# Designing a minibinder against a bacterial HEPN domain protein

The surface covered by this binder was a patchwork of helices and loops on a bacterial MAE-28990/MAE-18760-like HEPN domain-containing protein, with hydrophobic side chains lying among acidic ones. The 74-residue binder met it mainly through its third helix, with help from its first. All structures and binding effects here were calculated, and only experiments could confirm them.

Target sequence: MEELKRLEELTEMDEKHRLVGAICGAVPSLERMHDVLSKERLNGQVPEVIRNQFNVARNMALYTYYFYALAPEVNLKTYTLIEHALKLKTKPEKHMMLARLLRAALRNGWISDAGFRHIDNPSQDNEWCKAMLKSIPELRNSQAHGSSMLIGDCIDHISICADFINQLFPDDKSGQ

Starting binder: SRRRRRRFLRRLRRVAKKGSAIFKNGLVTKETVKEIKEEYKEIYDETDDEEILLGVDILSNQFAVGAILFYRAA

A model of the two together, with the target as the first chain:
Amino acid sequence: MEELKRLEELTEMDEKHRLVGAICGAVPSLERMHDVLSKERLNGQVPEVIRNQFNVARNMALYTYYFYALAPEVNLKTYTLIEHALKLKTKPEKHMMLARLLRAALRNGWISDAGFRHIDNPSQDNEWCKAMLKSIPELRNSQAHGSSMLIGDCIDHISICADFINQLFPDDKSGQ
Amino acid sequence: SRRRRRRFLRRLRRVAKKGSAIFKNGLVTKETVKEIKEEYKEIYDETDDEEILLGVDILSNQFAVGAILFYRAA
Repeated sequence: MEELKRLEELTEMDEKHRLVGAICGAVPSLERMHDVLSKERLNGQVPEVIRNQFNVARNMALYTYYFYALAPEVNLKTYTLIEHALKLKTKPEKHMMLARLLRAALRNGWISDAGFRHIDNPSQDNEWCKAMLKSIPELRNSQAHGSSMLIGDCIDHISICADFINQLFPDDKSGQ
Repeated sequence: SRRRRRRFLRRLRRVAKKGSAIFKNGLVTKETVKEIKEEYKEIYDETDDEEILLGVDILSNQFAVGAILFYRAA
């Protein structure tokens, strides 16, 4: 149940962080959130429009400190960023659904389980990437249709988004 | 009531830690996901405390999304 915040509440930590903190043992701080988010960066080879929108997503993530329910919107932003980056990489002649874009990325070898930091033991069969072909479109569609689902953790989405996009546009320091 | 709320918060913490542990240990399966979801549902069904219900809603949704993001075949 979300109410319009009172004027005096706009600059205060959202009280939902205290509830989650009481359960999970840590209340966020802006300094820690900024530190964590500052380490999430895109390669210079990533198109500027994507880098700019990724920074919008990182800024939105900071503001979840003040407005907890903003976090699902950050997650949605990461899905649309992945889709936009995929379109720029694949350059399809006609509109392709996100699931098809993801499948193309896997078939072309642009992404693999090894490219994701959250996967401790990446599989040679890319089992996580294969599961993602179904799961990411489902998550995007759920949020885009006005889900009232309250999810407070968006940092993992930012991190996965960065890993995904950086694989599409790898750093070319090695020349090729 | 305050004592009961603390018991529910501790129970909720235990379930959340179990959920995090299956992500960390690569044990995300249909069975482990179902078990965790059922534990959250049990807490939800046992109270009408609005703050506990909100905590269950937040944490169970976080778990469901995390299970999708961190899924690995065993």

Each candidate was built from and compared with the parent, meaning the best design up to that point. Substitutions always refer to the binder.

## Helix 3 and the adjoining tail

The first candidate was Q62T+I68M. Binder Q62 had rested against target D153, and I68 against target S135 and L139. The pair was predicted to strengthen binding and became the parent. T62 hydrogen-bonded to the backbone of target G152. M68 kept L139, reached E138 and formed a backbone hydrogen bond with S135, while binder R72 gained contact with target W128. A short hydroxyl side chain and a flexible hydrophobic one plausibly fitted better, though neither was tested alone.

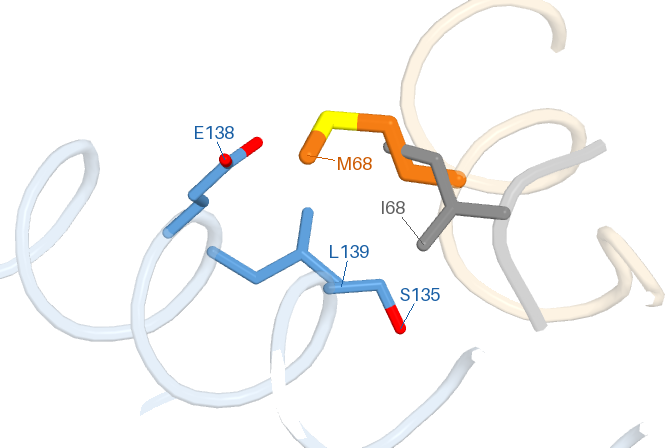
I68M beside target S135, E138 and L139, with the old side chain gray, the new one orange and target residues blue. The close-ups each come from a single predicted structure, whose polar contacts are dashed; the text goes by what most predictions agree on, which may be fewer bonds.

I58K replaced an isoleucine nestled against target V20, Y68 and L150. Predicted binding weakened drastically, and the parent stayed. The candidate had no reliable docked arrangement, probably because burying lysine's charge in this hydrophobic patch was too costly.

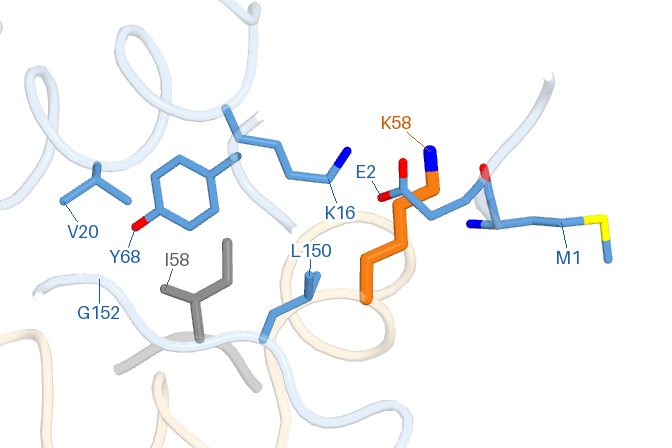
I58K overlaid on the parent's pose, near target V20, Y68 and L150.

F70N+R72M changed a phenylalanine lying against target H118 and D156, and an arginine that touched target W128 and hydrogen-bonded to the N121 backbone. This candidate was predicted to weaken binding and was dropped. N70 only grazed target H118 and W128, and M72 only grazed E127, W128 and A131. Losing either the ring's packing or arginine's hydrogen bond could have been responsible.

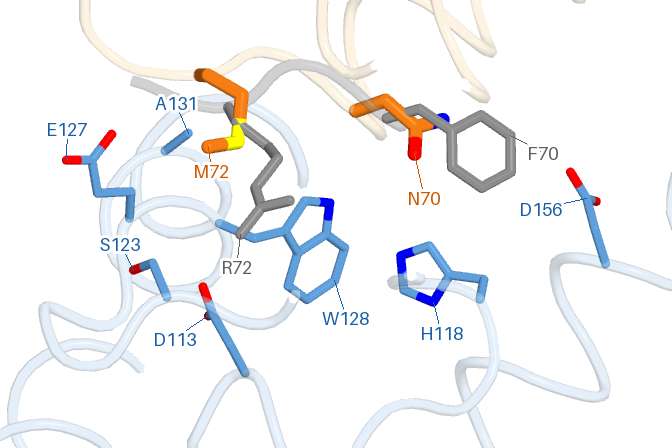
F70N and R72M near target H118, E127, W128 and D156.

F8L+F70K paired a position lacking steady target contact with another replacement of the ring beside target H118 and D156. The prediction was stronger binding, so both substitutions were carried forward. K70 formed a salt bridge with target D156, binder L69 also reached D156, and binder M68 settled against target S135. L8 made no steady contact, so charge pairing was the likelier explanation, although it was not isolated.

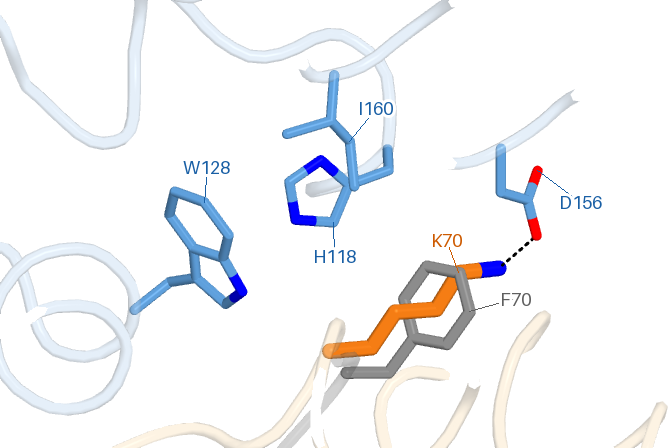
F70K with target H118, W128, D156 and I160.

Next came V65N+K70L, altering that salt-bridging lysine and a valine that contacted target L139 and I151. Binding was predicted to weaken sharply, and the candidate was set aside. N65 retained only target I151, while L70 traded the salt bridge for packing against H118 and I160. Binder N61 and R72 lost their hydrogen bonds to the target backbone, and L69 lost target D156. A polar group on a hydrophobic patch and the missing charge pair may both have hurt.

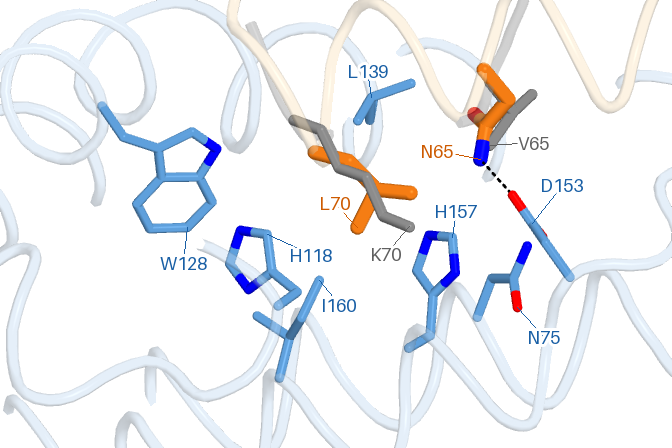
V65N and K70L among target H118, L139, D153 and I160.

T62N+M68Q revisited the threonine bonded to target G152 and the methionine spanning target S135, E138 and L139. Weaker binding was predicted, leaving the parent in place. Yet N62 kept the G152 bond and touched target I151, while Q68 kept the S135 bond and L139 contact and hydrogen-bonded to E138. The contacts gave no clear explanation, though stripping water from two amides may have cost more than their bonds repaid.

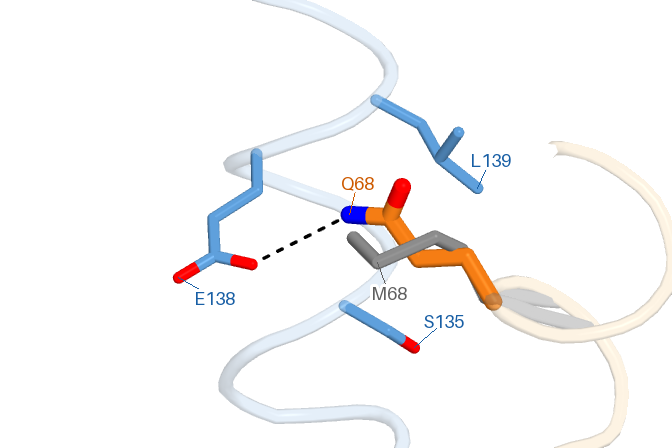
M68Q alongside target S135, E138 and L139.

Y71R replaced a tail tyrosine that merely brushed target W128 and A131. It was predicted to strengthen binding and joined the parent. R71 brushed those same residues plus target S135 and E138. Such faint contacts did not account for the gain, but longer-range attraction to acidic E138 was a possibility.

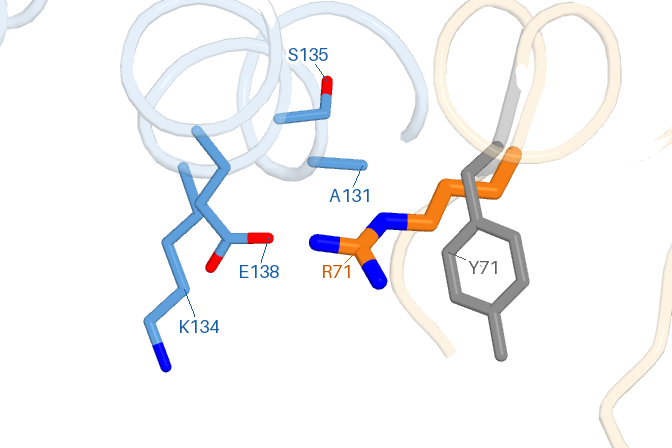
Y71R near target A131, K134, S135 and E138.

## Helix 1 and its surroundings

S20F+T47S changed a helix 1 serine and a loop threonine, neither in steady contact with the target. Predicted binding was essentially unchanged, and neither was kept. Both new residues also lacked lasting contacts, so the added aromatic ring apparently found nothing useful to cover.

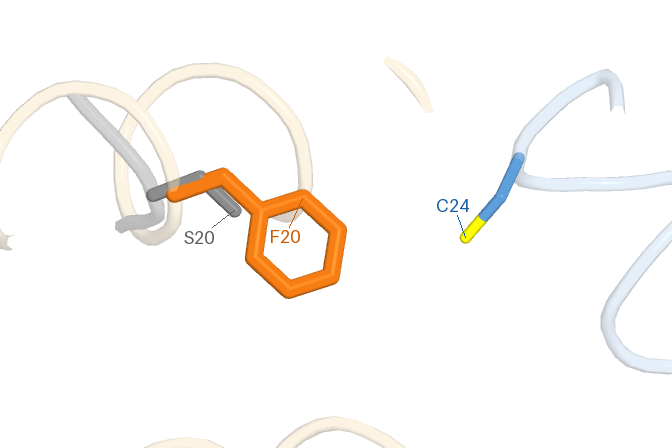
S20F with target C24.

A21S added a hydroxyl at another helix 1 position with no stable contact. The candidate was predicted to bind about as well as the parent, which was retained. The serine found no partner on the target.

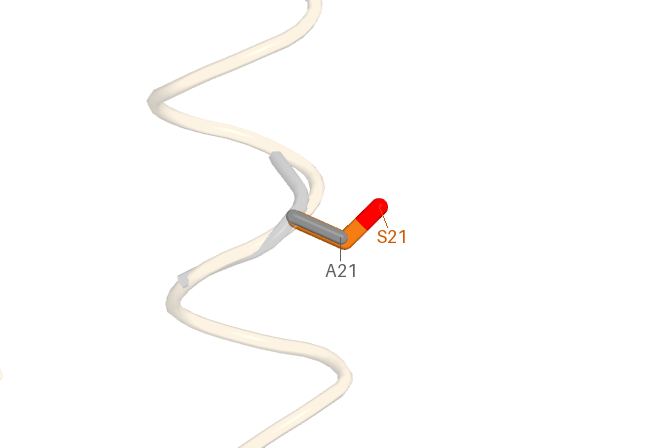
A21S, with no target residue close enough to draw.

K24R exchanged a lysine that skimmed target D120. It made no appreciable difference to predicted binding and was not adopted. Arginine skimmed D120 too, presumably offering the same charge at much the same distance.

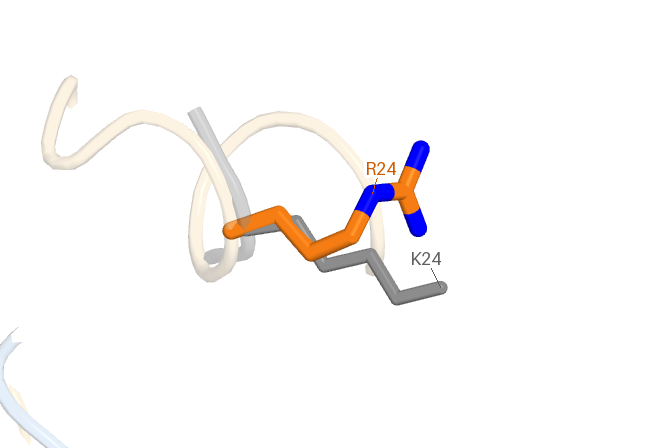
K24R, with no target residue within drawing range.

## Helix 3, the loops and the flanking helices

In N61E+A73L, the original asparagine had touched target M149 and hydrogen-bonded to the L150 backbone. The alanine had rested on target E127, sharing a backbone-to-backbone hydrogen bond with it. The pair was predicted to weaken binding greatly and was discarded. The binder docked differently, with E61 barely reaching target S148, M149 and L150, and L73 making no steady contact. Glutamate lacks asparagine's side-chain hydrogen-bond donor, and leucine may have crowded the tail, so either could have dislodged it.

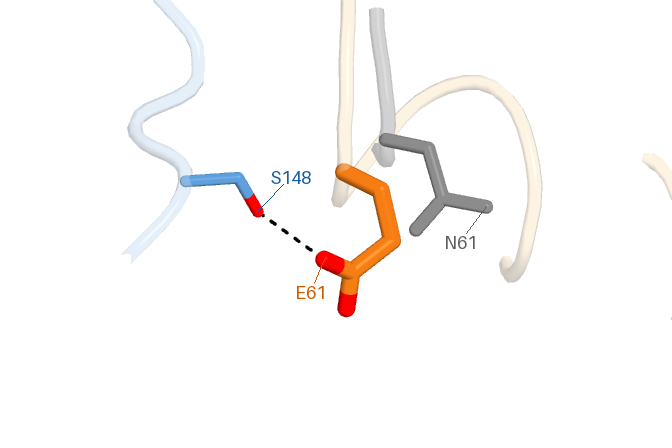
N61E near target S148, with the parent binder overlaid on the candidate's pose.

E39Q+A74D altered helix 2 and the terminal residue, both without steady target contacts. Predicted binding held roughly level, and the parent remained. Neither replacement engaged the target. Binder R72 lost a salt bridge to target D113, suggesting that this bridge mattered little on its own.

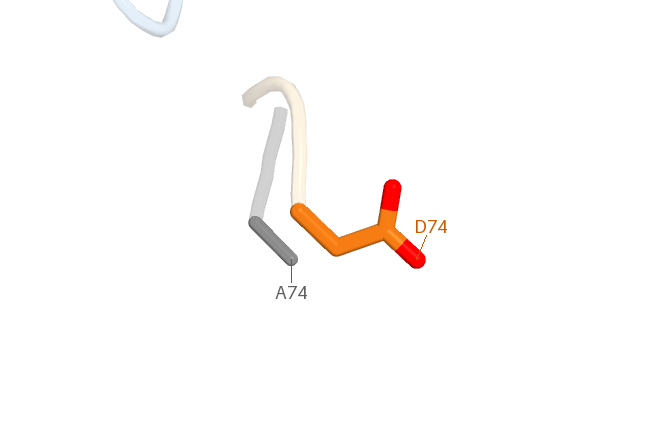
A74D, with no target residue near enough to show.

V28A+G66L shrank a loop residue and enlarged one in helix 3, neither of which had consistently touched the target. No clear change in binding was predicted, so neither was carried forward. A28 remained out of contact, but L66 met target D156, binder L27 met target W128, and binder K70 met target H118. Meanwhile, binder R72 lost its contacts with target D113, N121 and W128. The gains and losses may have cancelled.

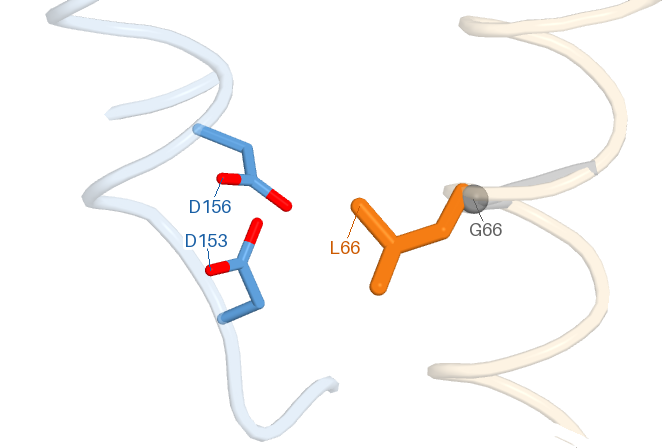
G66L beside target D153 and D156.

I58M+L69Y changed the isoleucine on target V20, Y68 and L150, and a leucine that lay against target L139, D156, H157 and I160 with a backbone hydrogen bond to W128. This combination was predicted to weaken binding and was not kept. M58 added target K16 and L19 to its contacts. Y69 kept the hydrogen bond and added packing with target Y79, W128 and I136, but lost D156. The broader contact evidently did not help, perhaps because the longer side chains fitted less comfortably.

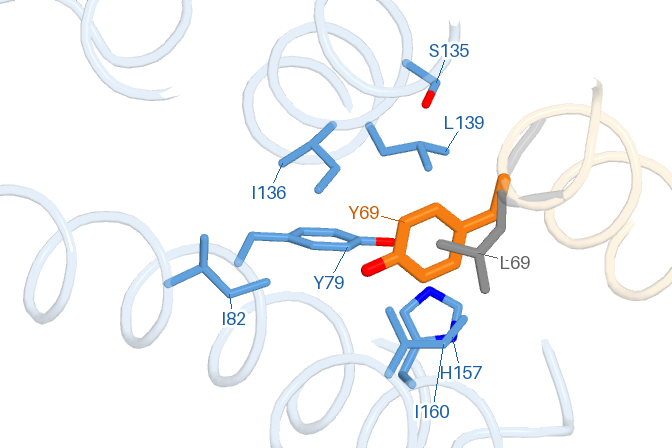
L69Y among target Y79, I136, L139, H157 and I160.

L12F+V65E replaced a leucine on target I23 and the valine on target I151. Much weaker binding was predicted, and the parent stood. The binder shifted to another pose, where F12 touched target I23 and C24 but E65 had no steady contact. As with the earlier asparagine, polarity at binder position 65 was a plausible culprit, though both candidates carried a second substitution.

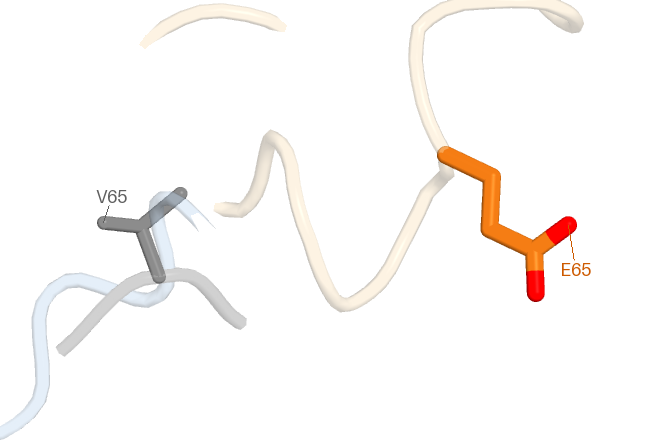
V65E, with the parent binder overlaid on the candidate's pose and no target residue close enough to draw.

## The whole interface

The best design carried F8L+Q62T+I68M+F70K+Y71R. It had a confidently modelled interface and was predicted to bind far more strongly than the starting binder.

Final binder: SRRRRRRLLRRLRRVAKKGSAIFKNGLVTKETVKEIKEEYKEIYDETDDEEILLGVDILSNTFAVGAMLKRRAA

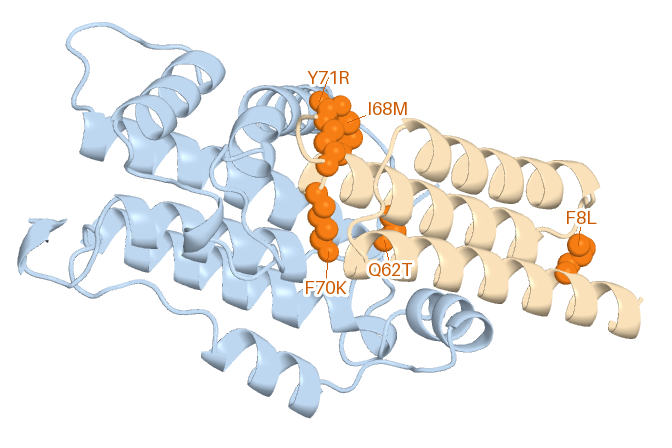
The final complex, with the target pale blue, the binder pale orange and the side chains that differ from the start as orange spheres.

The predictions favored a row of medium-sized hydrophobic binder residues: L12 and L59 on target I23, L54 on target L19, I58 on target V20, Y68 and L150, V65 on target I151, and M68 and L69 around target L139.

They also favored hydrogen bonds to the target backbone, from binder R13, N61, T62 and A73 to target I23, L150, G152 and E127 respectively. Positive charge suited the C-terminal end, with binder K70 paired to target D156, R71 near target E138, and R72 bridging target D113 and E127.

The clearest thing to avoid was lysine at binder position 58. Paired substitutions also cautioned against polar residues at 65, acid at 61, bulk at 69 or 73, and amides at 62 and 68. Extra contacts alone did not reliably improve predicted binding, and changes confined to positions without steady contacts generally did little.